Biochemist: The target is a YopX family protein from Bacillus: MNTAYRVWDGEQMHYWHDEGISLTIKNDGSWFLWHEFGGGCVVSNDDKDAALMWGAGEKDKDGWEIYERDVAKFSFYDEGENIRFMHIVFEGSGFKMKEIYRNYWLEKNNGVLRIKRGIQTDHKGTLQELYKSNEFYSMEVIGDVYRNPELLKVGE

The starting minibinder is: NKLIEKIMKAKNELELEILVAMLLQELEEESDDDDDDDDDFEIISPKDGDHWGVYIFNSKGEEILQ

Here is the predicted structure of the unmutated complex.
Amino acid sequence: MNTAYRVWDGEQMHYWHDEGISLTIKNDGSWFLWHEFGGGCVVSNDDKDAALMWGAGEKDKDGWEIYERDVAKFSFYDEGENIRFMHIVFEGSGFKMKEIYRNYWLEKNNGVLRIKRGIQTDHKGTLQELYKSNEFYSMEVIGDVYRNPELLKVGE
Amino acid sequence: NKLIEKIMKAKNELELEILVAMLLQELEEESDDDDDDDDDFEIISPKDGDHWGVYIFNSKGEEILQ
Repeated sequence: MNTAYRVWDGEQMHYWHDEGISLTIKNDGSWFLWHEFGGGCVVSNDDKDAALMWGAGEKDKDGWEIYERDVAKFSFYDEGENIRFMHIVFEGSGFKMKEIYRNYWLEKNNGVLRIKRGIQTDHKGTLQELYKSNEFYSMEVIGDVYRNPELLKVGE
Repeated sequence: NKLIEKIMKAKNELELEILVAMLLQELEEESDDDDDDDDDFEIISPKDGDHWGVYIFNSKGEEILQ
């Protein structure tokens, strides 16, 4: 397991690979993010707007690390291309994927696009199990719940 | 109606796919809850120039344009 993490401070995202950033986690589960060279504390779990997110240990199609609370588009093969938009969450013993919209099948023929509506449902396995199964052929992180809240709301 | 206009003007496949998902979700909120996982809706979008055409039909074959 890698030590990838990121922290939302309420305004911007901080990553484990950012220069001079360190994360401390105490035995009671409290944590704080601090800047080593005179920056002091950036944010801690005491801030109600702050969130600590762990990397899932998998990468999307462009090589970007996948994190908790990412929103991603998955392209499955299921008698045709099936498109699922899923929110990555850590639950129980693994990273799970919860659909944020109804999935659909996408078919392109001679410049005509056909859409067949599916049912919104949560994926039954973990992200790691899905990566081993070869059930999908593309996964792309399109945002996260903190920087892209509009993805979680039907357009209005 | 705004979603259909955005879909027609989508410039890349990802934008189109996201907007389609949002449209399908919005249509579910407006229909009654008789959804038994059938092909209730089809969007046929003949590409003509740089715009998509969007056509939506219910399970009765009636066009539900929005």

Structural biologist: All structures and binding outcomes here are computed predictions, not measurements.

Biochemist: Does the binder mutation Ile43Ala damage the interface?

Structural biologist: Yes, predicted binding suffers greatly. Ile43, in the binder's first strand, rests against target Ile115, and with alanine no reliable pose emerges. This design seems to depend on that hydrophobic contact.

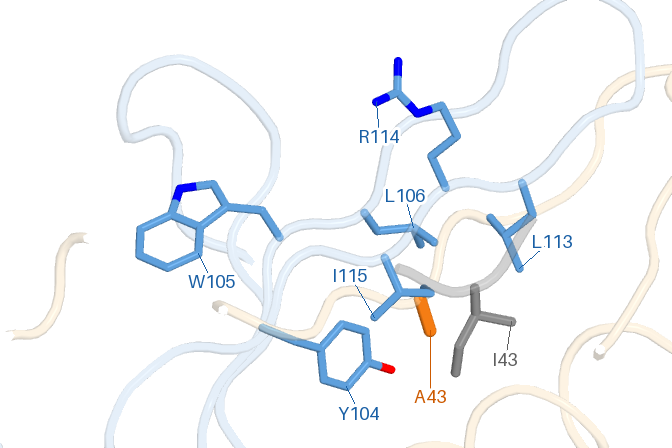
Ile43Ala overlaid on the earlier pose near target Ile115, with the old side chain gray, the new one orange and target residues blue. Here and below, any dashes link polar atoms that lie close in one sampled model; the text follows the consensus of the predictions, so the two can differ.

Biochemist: What is your verdict on Gln25Asn: help, hindrance or neither?

Structural biologist: Neither, by prediction, so the current lead stays. In the binder's second helix, Gln25 hydrogen-bonds to the target's Gln120 and Arg102 backbone. The shorter asparagine keeps only the contact with target Val154, suggesting those bonds are dispensable.

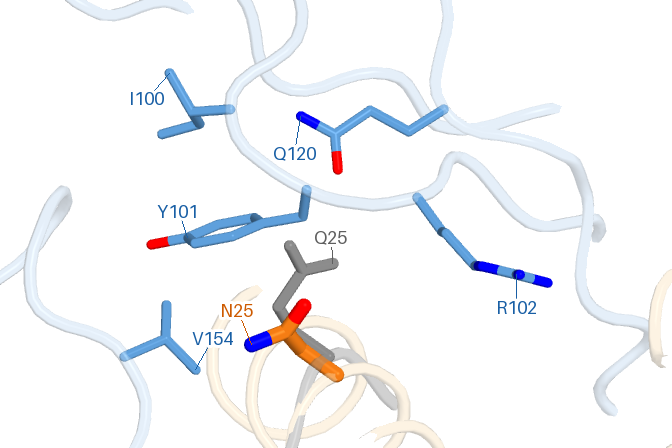
Gln25Asn with target Arg102, Gln120 and Val154.

Biochemist: I need a candidate at least as good as the current lead. Does Gln25Thr clear that bar?

Structural biologist: Yes, it is predicted to surpass it, and becomes the current lead. Threonine keeps the target's Arg102 backbone bond and Val154 contact but loses Gln120. Binder Ile18 gains target Tyr101 while other contacts disappear, so the contacts offer no clear explanation.

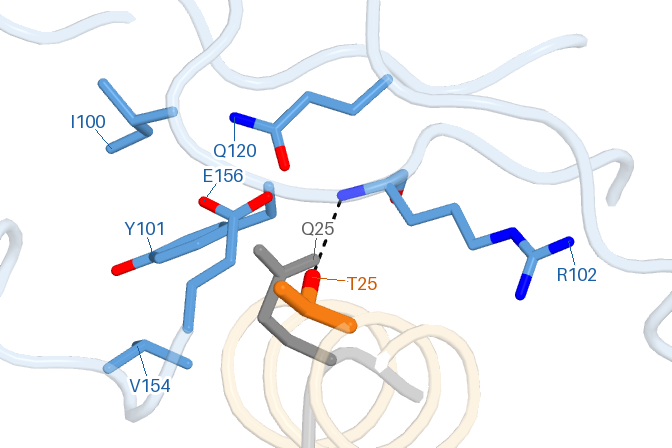
Gln25Thr with target Tyr101, Arg102 and Val154.

Biochemist: Does Ile43Ala/Ile44Leu/Ser45Leu harm the interface?

Structural biologist: No, predicted binding benefits, and all three carry forward. In the Gln25Thr design, binder Ile43 and Ser45 only graze the target, while Ile44 pairs its backbone with target Leu113 and touches Ile115. Now Ala43 and Leu45 form backbone hydrogen bonds with target Ile115 and Leu113 respectively. Leu45 nestles against both side chains, and Leu44 meets target Arg114. Fuller strand pairing may explain why alanine is now acceptable, but no single mutation can take the credit.

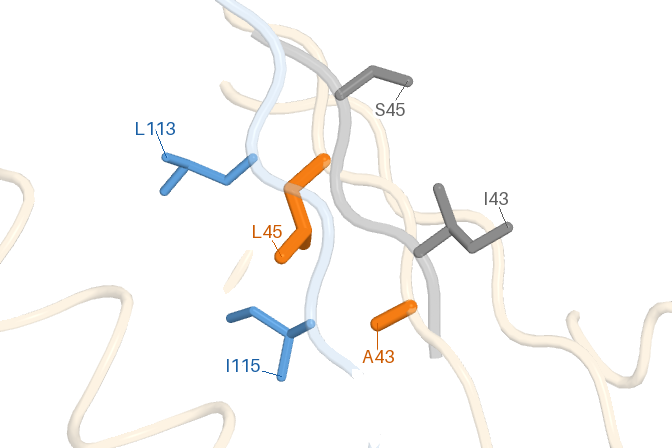
Ser45Leu and Ile43Ala near target Leu113 and Ile115, with the old binder overlaid on the new pose.

Biochemist: Is Glu28Gly/Asp39Met/Ala43Arg a help, a hindrance or neither?

Structural biologist: A large predicted hindrance, leaving no dependable pose. Binder loop residues Glu28 and Asp39 give up salt bridges to target Arg102 and Arg117, and a bulky positive residue enters the paired strand. All three could suit this basic surface poorly, but their effects cannot be separated.

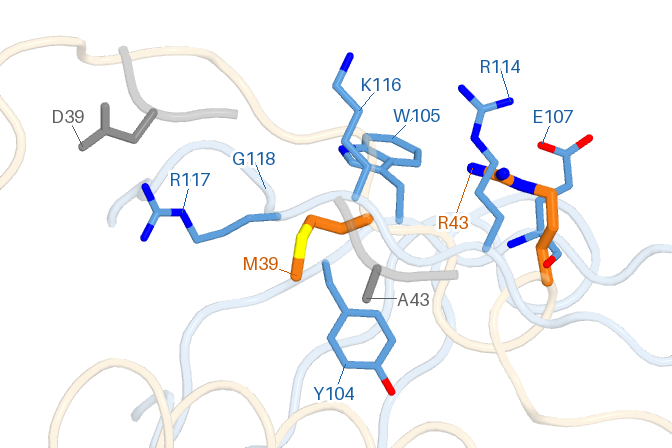
Asp39Met and Ala43Arg overlaid on the earlier pose near target Arg114, Lys116 and Arg117.

Biochemist: Does Glu17Phe at least match the current lead?

Structural biologist: No, it is predicted to fall short. Glu17, in the second helix, makes a salt bridge with target Lys73 and a hydrogen bond with Tyr104. Phenylalanine reaches target Phe85, Tyr101, Tyr104, Leu106 and Ile115, but the binder shifts and its Ile18 loses target Phe85 and Ile142. The new packing apparently cannot repay those losses.

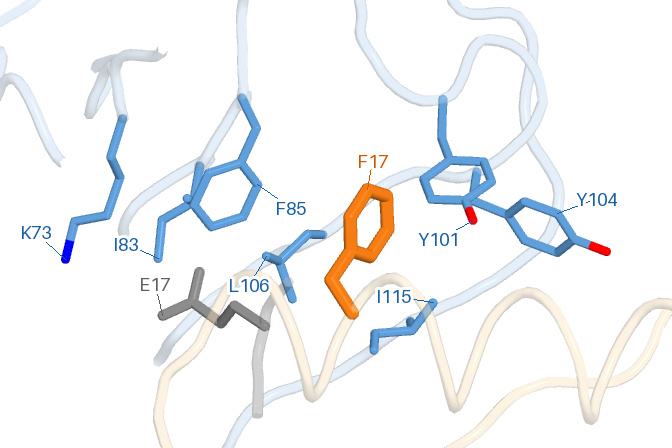
Glu17Phe with target Lys73, Phe85 and Tyr104.

Biochemist: Does Leu45Gln damage the interface?

Structural biologist: Yes, severely in the prediction, which cannot place the binder with confidence. Glutamine could still offer the strand's backbone bond, so the likely problem is a polar amide replacing leucine against target Leu113 and Ile115.

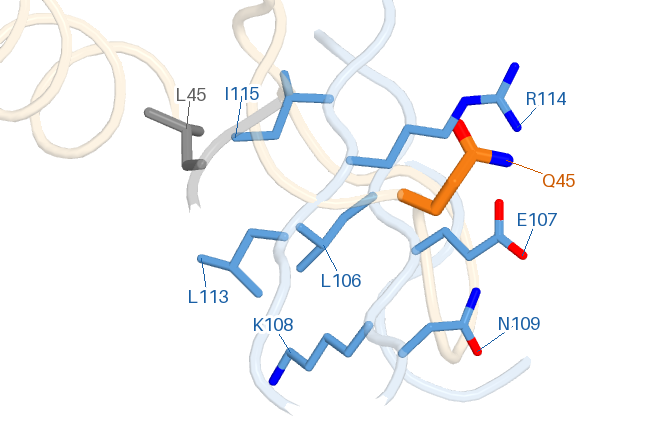
Leu45Gln overlaid on the earlier pose near target Leu113 and Ile115.

Biochemist: What is your verdict on Trp52Asn?

Structural biologist: A major hindrance to predicted binding. Trp52, in a binder loop, lies against target Leu113. Small, polar asparagine probably cannot replace that broad ring, and no convincing complex results.

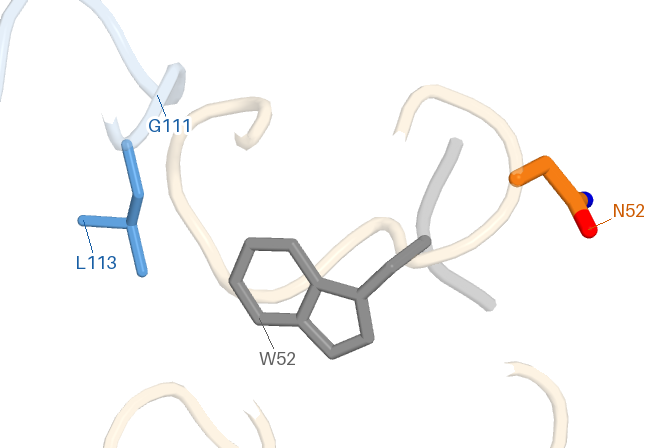
Trp52Asn overlaid on the earlier pose near target Gly111 and Leu113.

Biochemist: Does Ala21Ile/Met22Val/Trp52His measure up to the current lead?

Structural biologist: No, this candidate is predicted to fall far short, without a trustworthy pose. On the second helix, Ala21 fits against target Phe85, Tyr101 and Tyr104, and Met22 also touches Tyr101. Isoleucine may crowd those rings, valine shortens the reach, and histidine offers target Leu113 less surface. Any of them could be responsible.

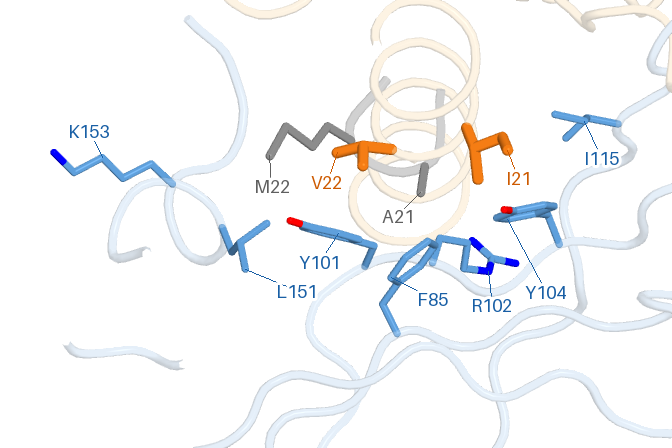
Ala21Ile and Met22Val overlaid on the earlier pose near target Phe85, Tyr101 and Tyr104.

Biochemist: Does Glu17Pro hurt the interface?

Structural biologist: Yes, modelled binding suffers badly. Proline touches target Leu106 and Leu113 but forfeits the bonds to Lys73 and Tyr104. The binder moves, taking its Ile18 and Ala21 off target Phe85. Lacking a backbone amide hydrogen, proline may also strain the helix.

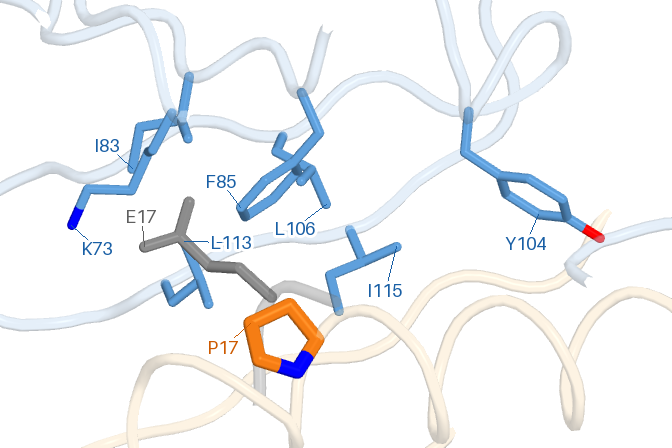
Glu17Pro with target Lys73, Leu106 and Leu113.

Biochemist: Does Leu24Ala help, hinder or do neither?

Structural biologist: It helps predicted binding, and this candidate becomes the current lead. Late in the second helix, alanine retains leucine's contact with target Arg117 and adds a hydrogen bond to it through the binder backbone. The smaller side chain may let the arginine approach. Binder Val20 also regains target Tyr104, while Glu17 now bonds to that tyrosine through its backbone.

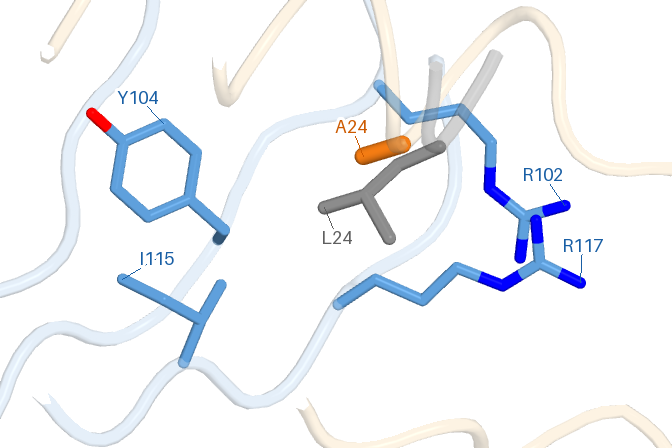
Leu24Ala with target Tyr104 and Arg117.

Biochemist: Does Leu27Met clear the bar that candidate sets?

Structural biologist: Yes, it roughly matches it in the prediction, but is not carried forward. Either loop residue hydrogen-bonds to target Arg117 through its backbone, which probably explains the tolerance.

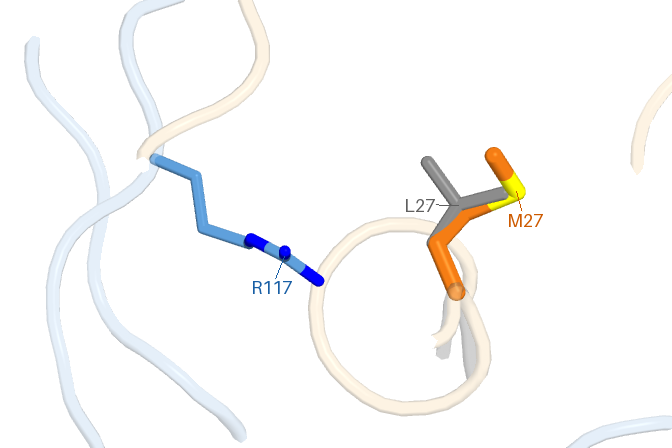
Leu27Met with target Arg117.

Biochemist: Is Ala21Val damaging to the interface?

Structural biologist: Yes, predicted binding is far worse. Valine still touches target Phe85 and Tyr101, but the pose changes, and it loses target Tyr104, as do binder Glu17 and Val20. This aromatic patch seems too snug for a branched side chain.

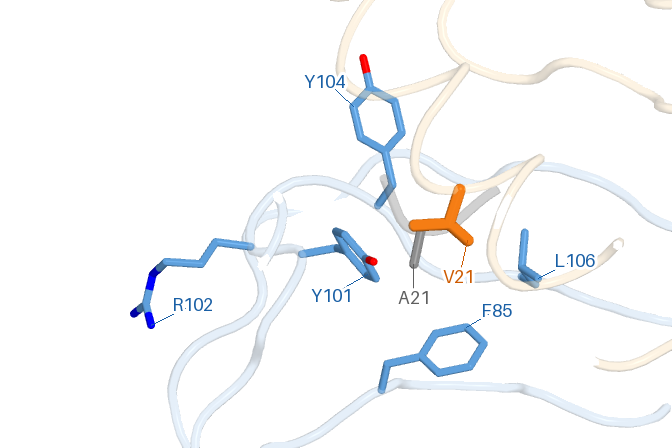
Ala21Val with target Phe85, Tyr101 and Tyr104.

Biochemist: And Glu29Ile: help, hindrance or neither?

Structural biologist: A large hindrance, as computed. The loop's Glu29 forms a salt bridge with target Arg102, whereas isoleucine finds no lasting partner. Binder Glu17 and Val20 also lose target Tyr104, so that charge pair may help position the helix.

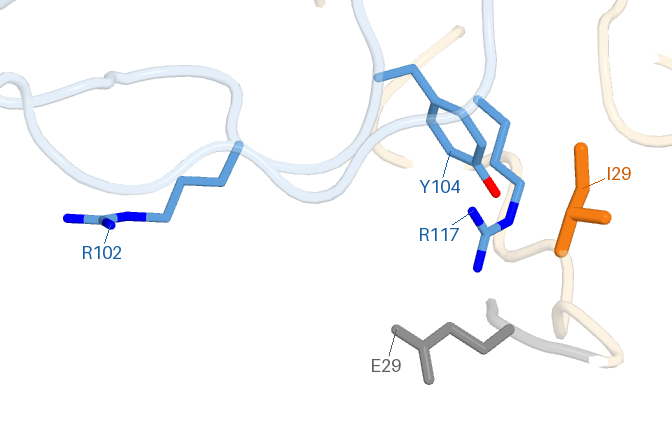
Glu29Ile with target Arg102, Tyr104 and Arg117.

Biochemist: Is Lys47Arg at least as good as the current lead?

Structural biologist: Yes, it is predicted to be about equal, so lysine stays. The swap preserves both the charge and this loop's backbone pairing with target Gly111.

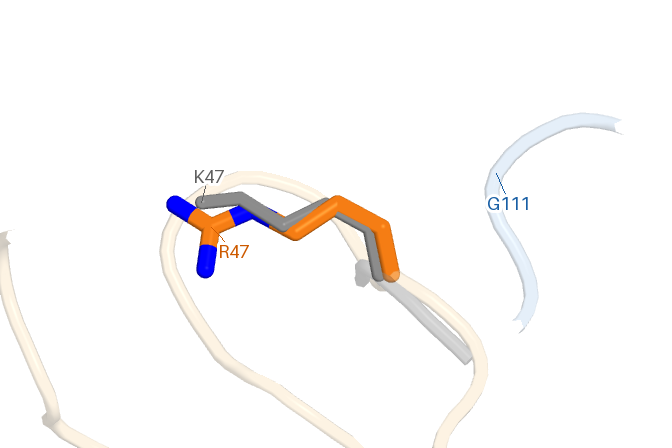
Lys47Arg with target Gly111.

Biochemist: Does Lys6Pro damage the interface?

Structural biologist: Yes, expected binding drops sharply. Neither residue makes steady contact with the target, yet the binder repositions, and its Glu17 and Val20 lose target Tyr104. Proline may distort the first helix and disturb the interface indirectly.

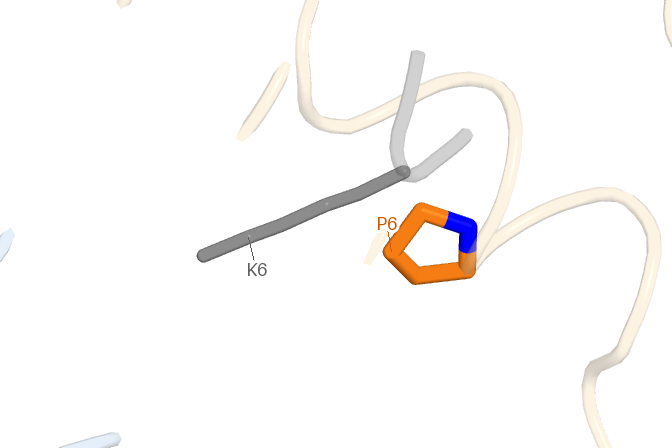
Lys6Pro, with no target residue close enough to draw.

Biochemist: Which design comes out best overall?

Structural biologist: The one carrying Leu24Ala/Gln25Thr/Ile43Ala/Ile44Leu/Ser45Leu, which has a confidently modelled interface and is predicted to bind far better than the start: NKLIEKIMKAKNELELEILVAMLATELEEESDDDDDDDDDFEALLPKDGDHWGVYIFNSKGEEILQ

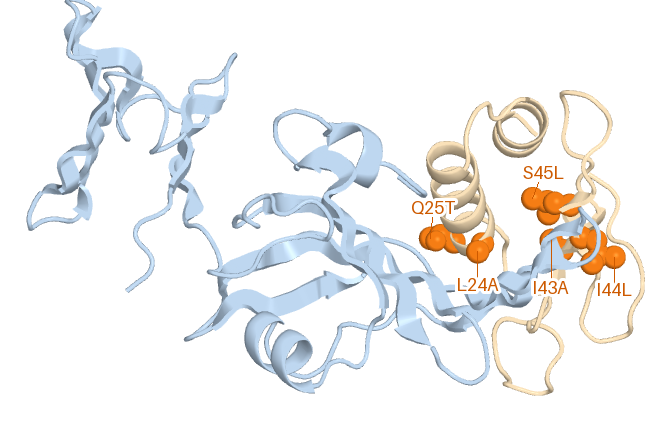
The final complex, with the target pale blue, the binder pale orange and side chains that differ from the start as orange spheres.

Biochemist: So what does this target want from a binder?

Structural biologist: The predictions favor a helix that lays hydrophobic Leu14, Ile18, Val20 and Met22 across the target's Phe85, Tyr101, Tyr104 and Ile142. On that helix they prefer small alanines at 21 and 24, threonine at 25, and glutamate at 17 facing target Lys73.

They also favor a strand whose residues 43 and 45 pair with the target backbone, with binder Leu45 and Trp52 supplying hydrophobic surface near target Leu113. Acidic partners suit the target's basic residues, notably binder Glu29 for target Arg102. Binder positions 27 and 47, which use their backbones, tolerate conservative swaps.

The predictions disfavor proline in the helices, extra bulk at 21, polar amides at 45 or 52, losing the acid at 17 or 29, and trimming 43 to alanine in the otherwise unchanged starting design.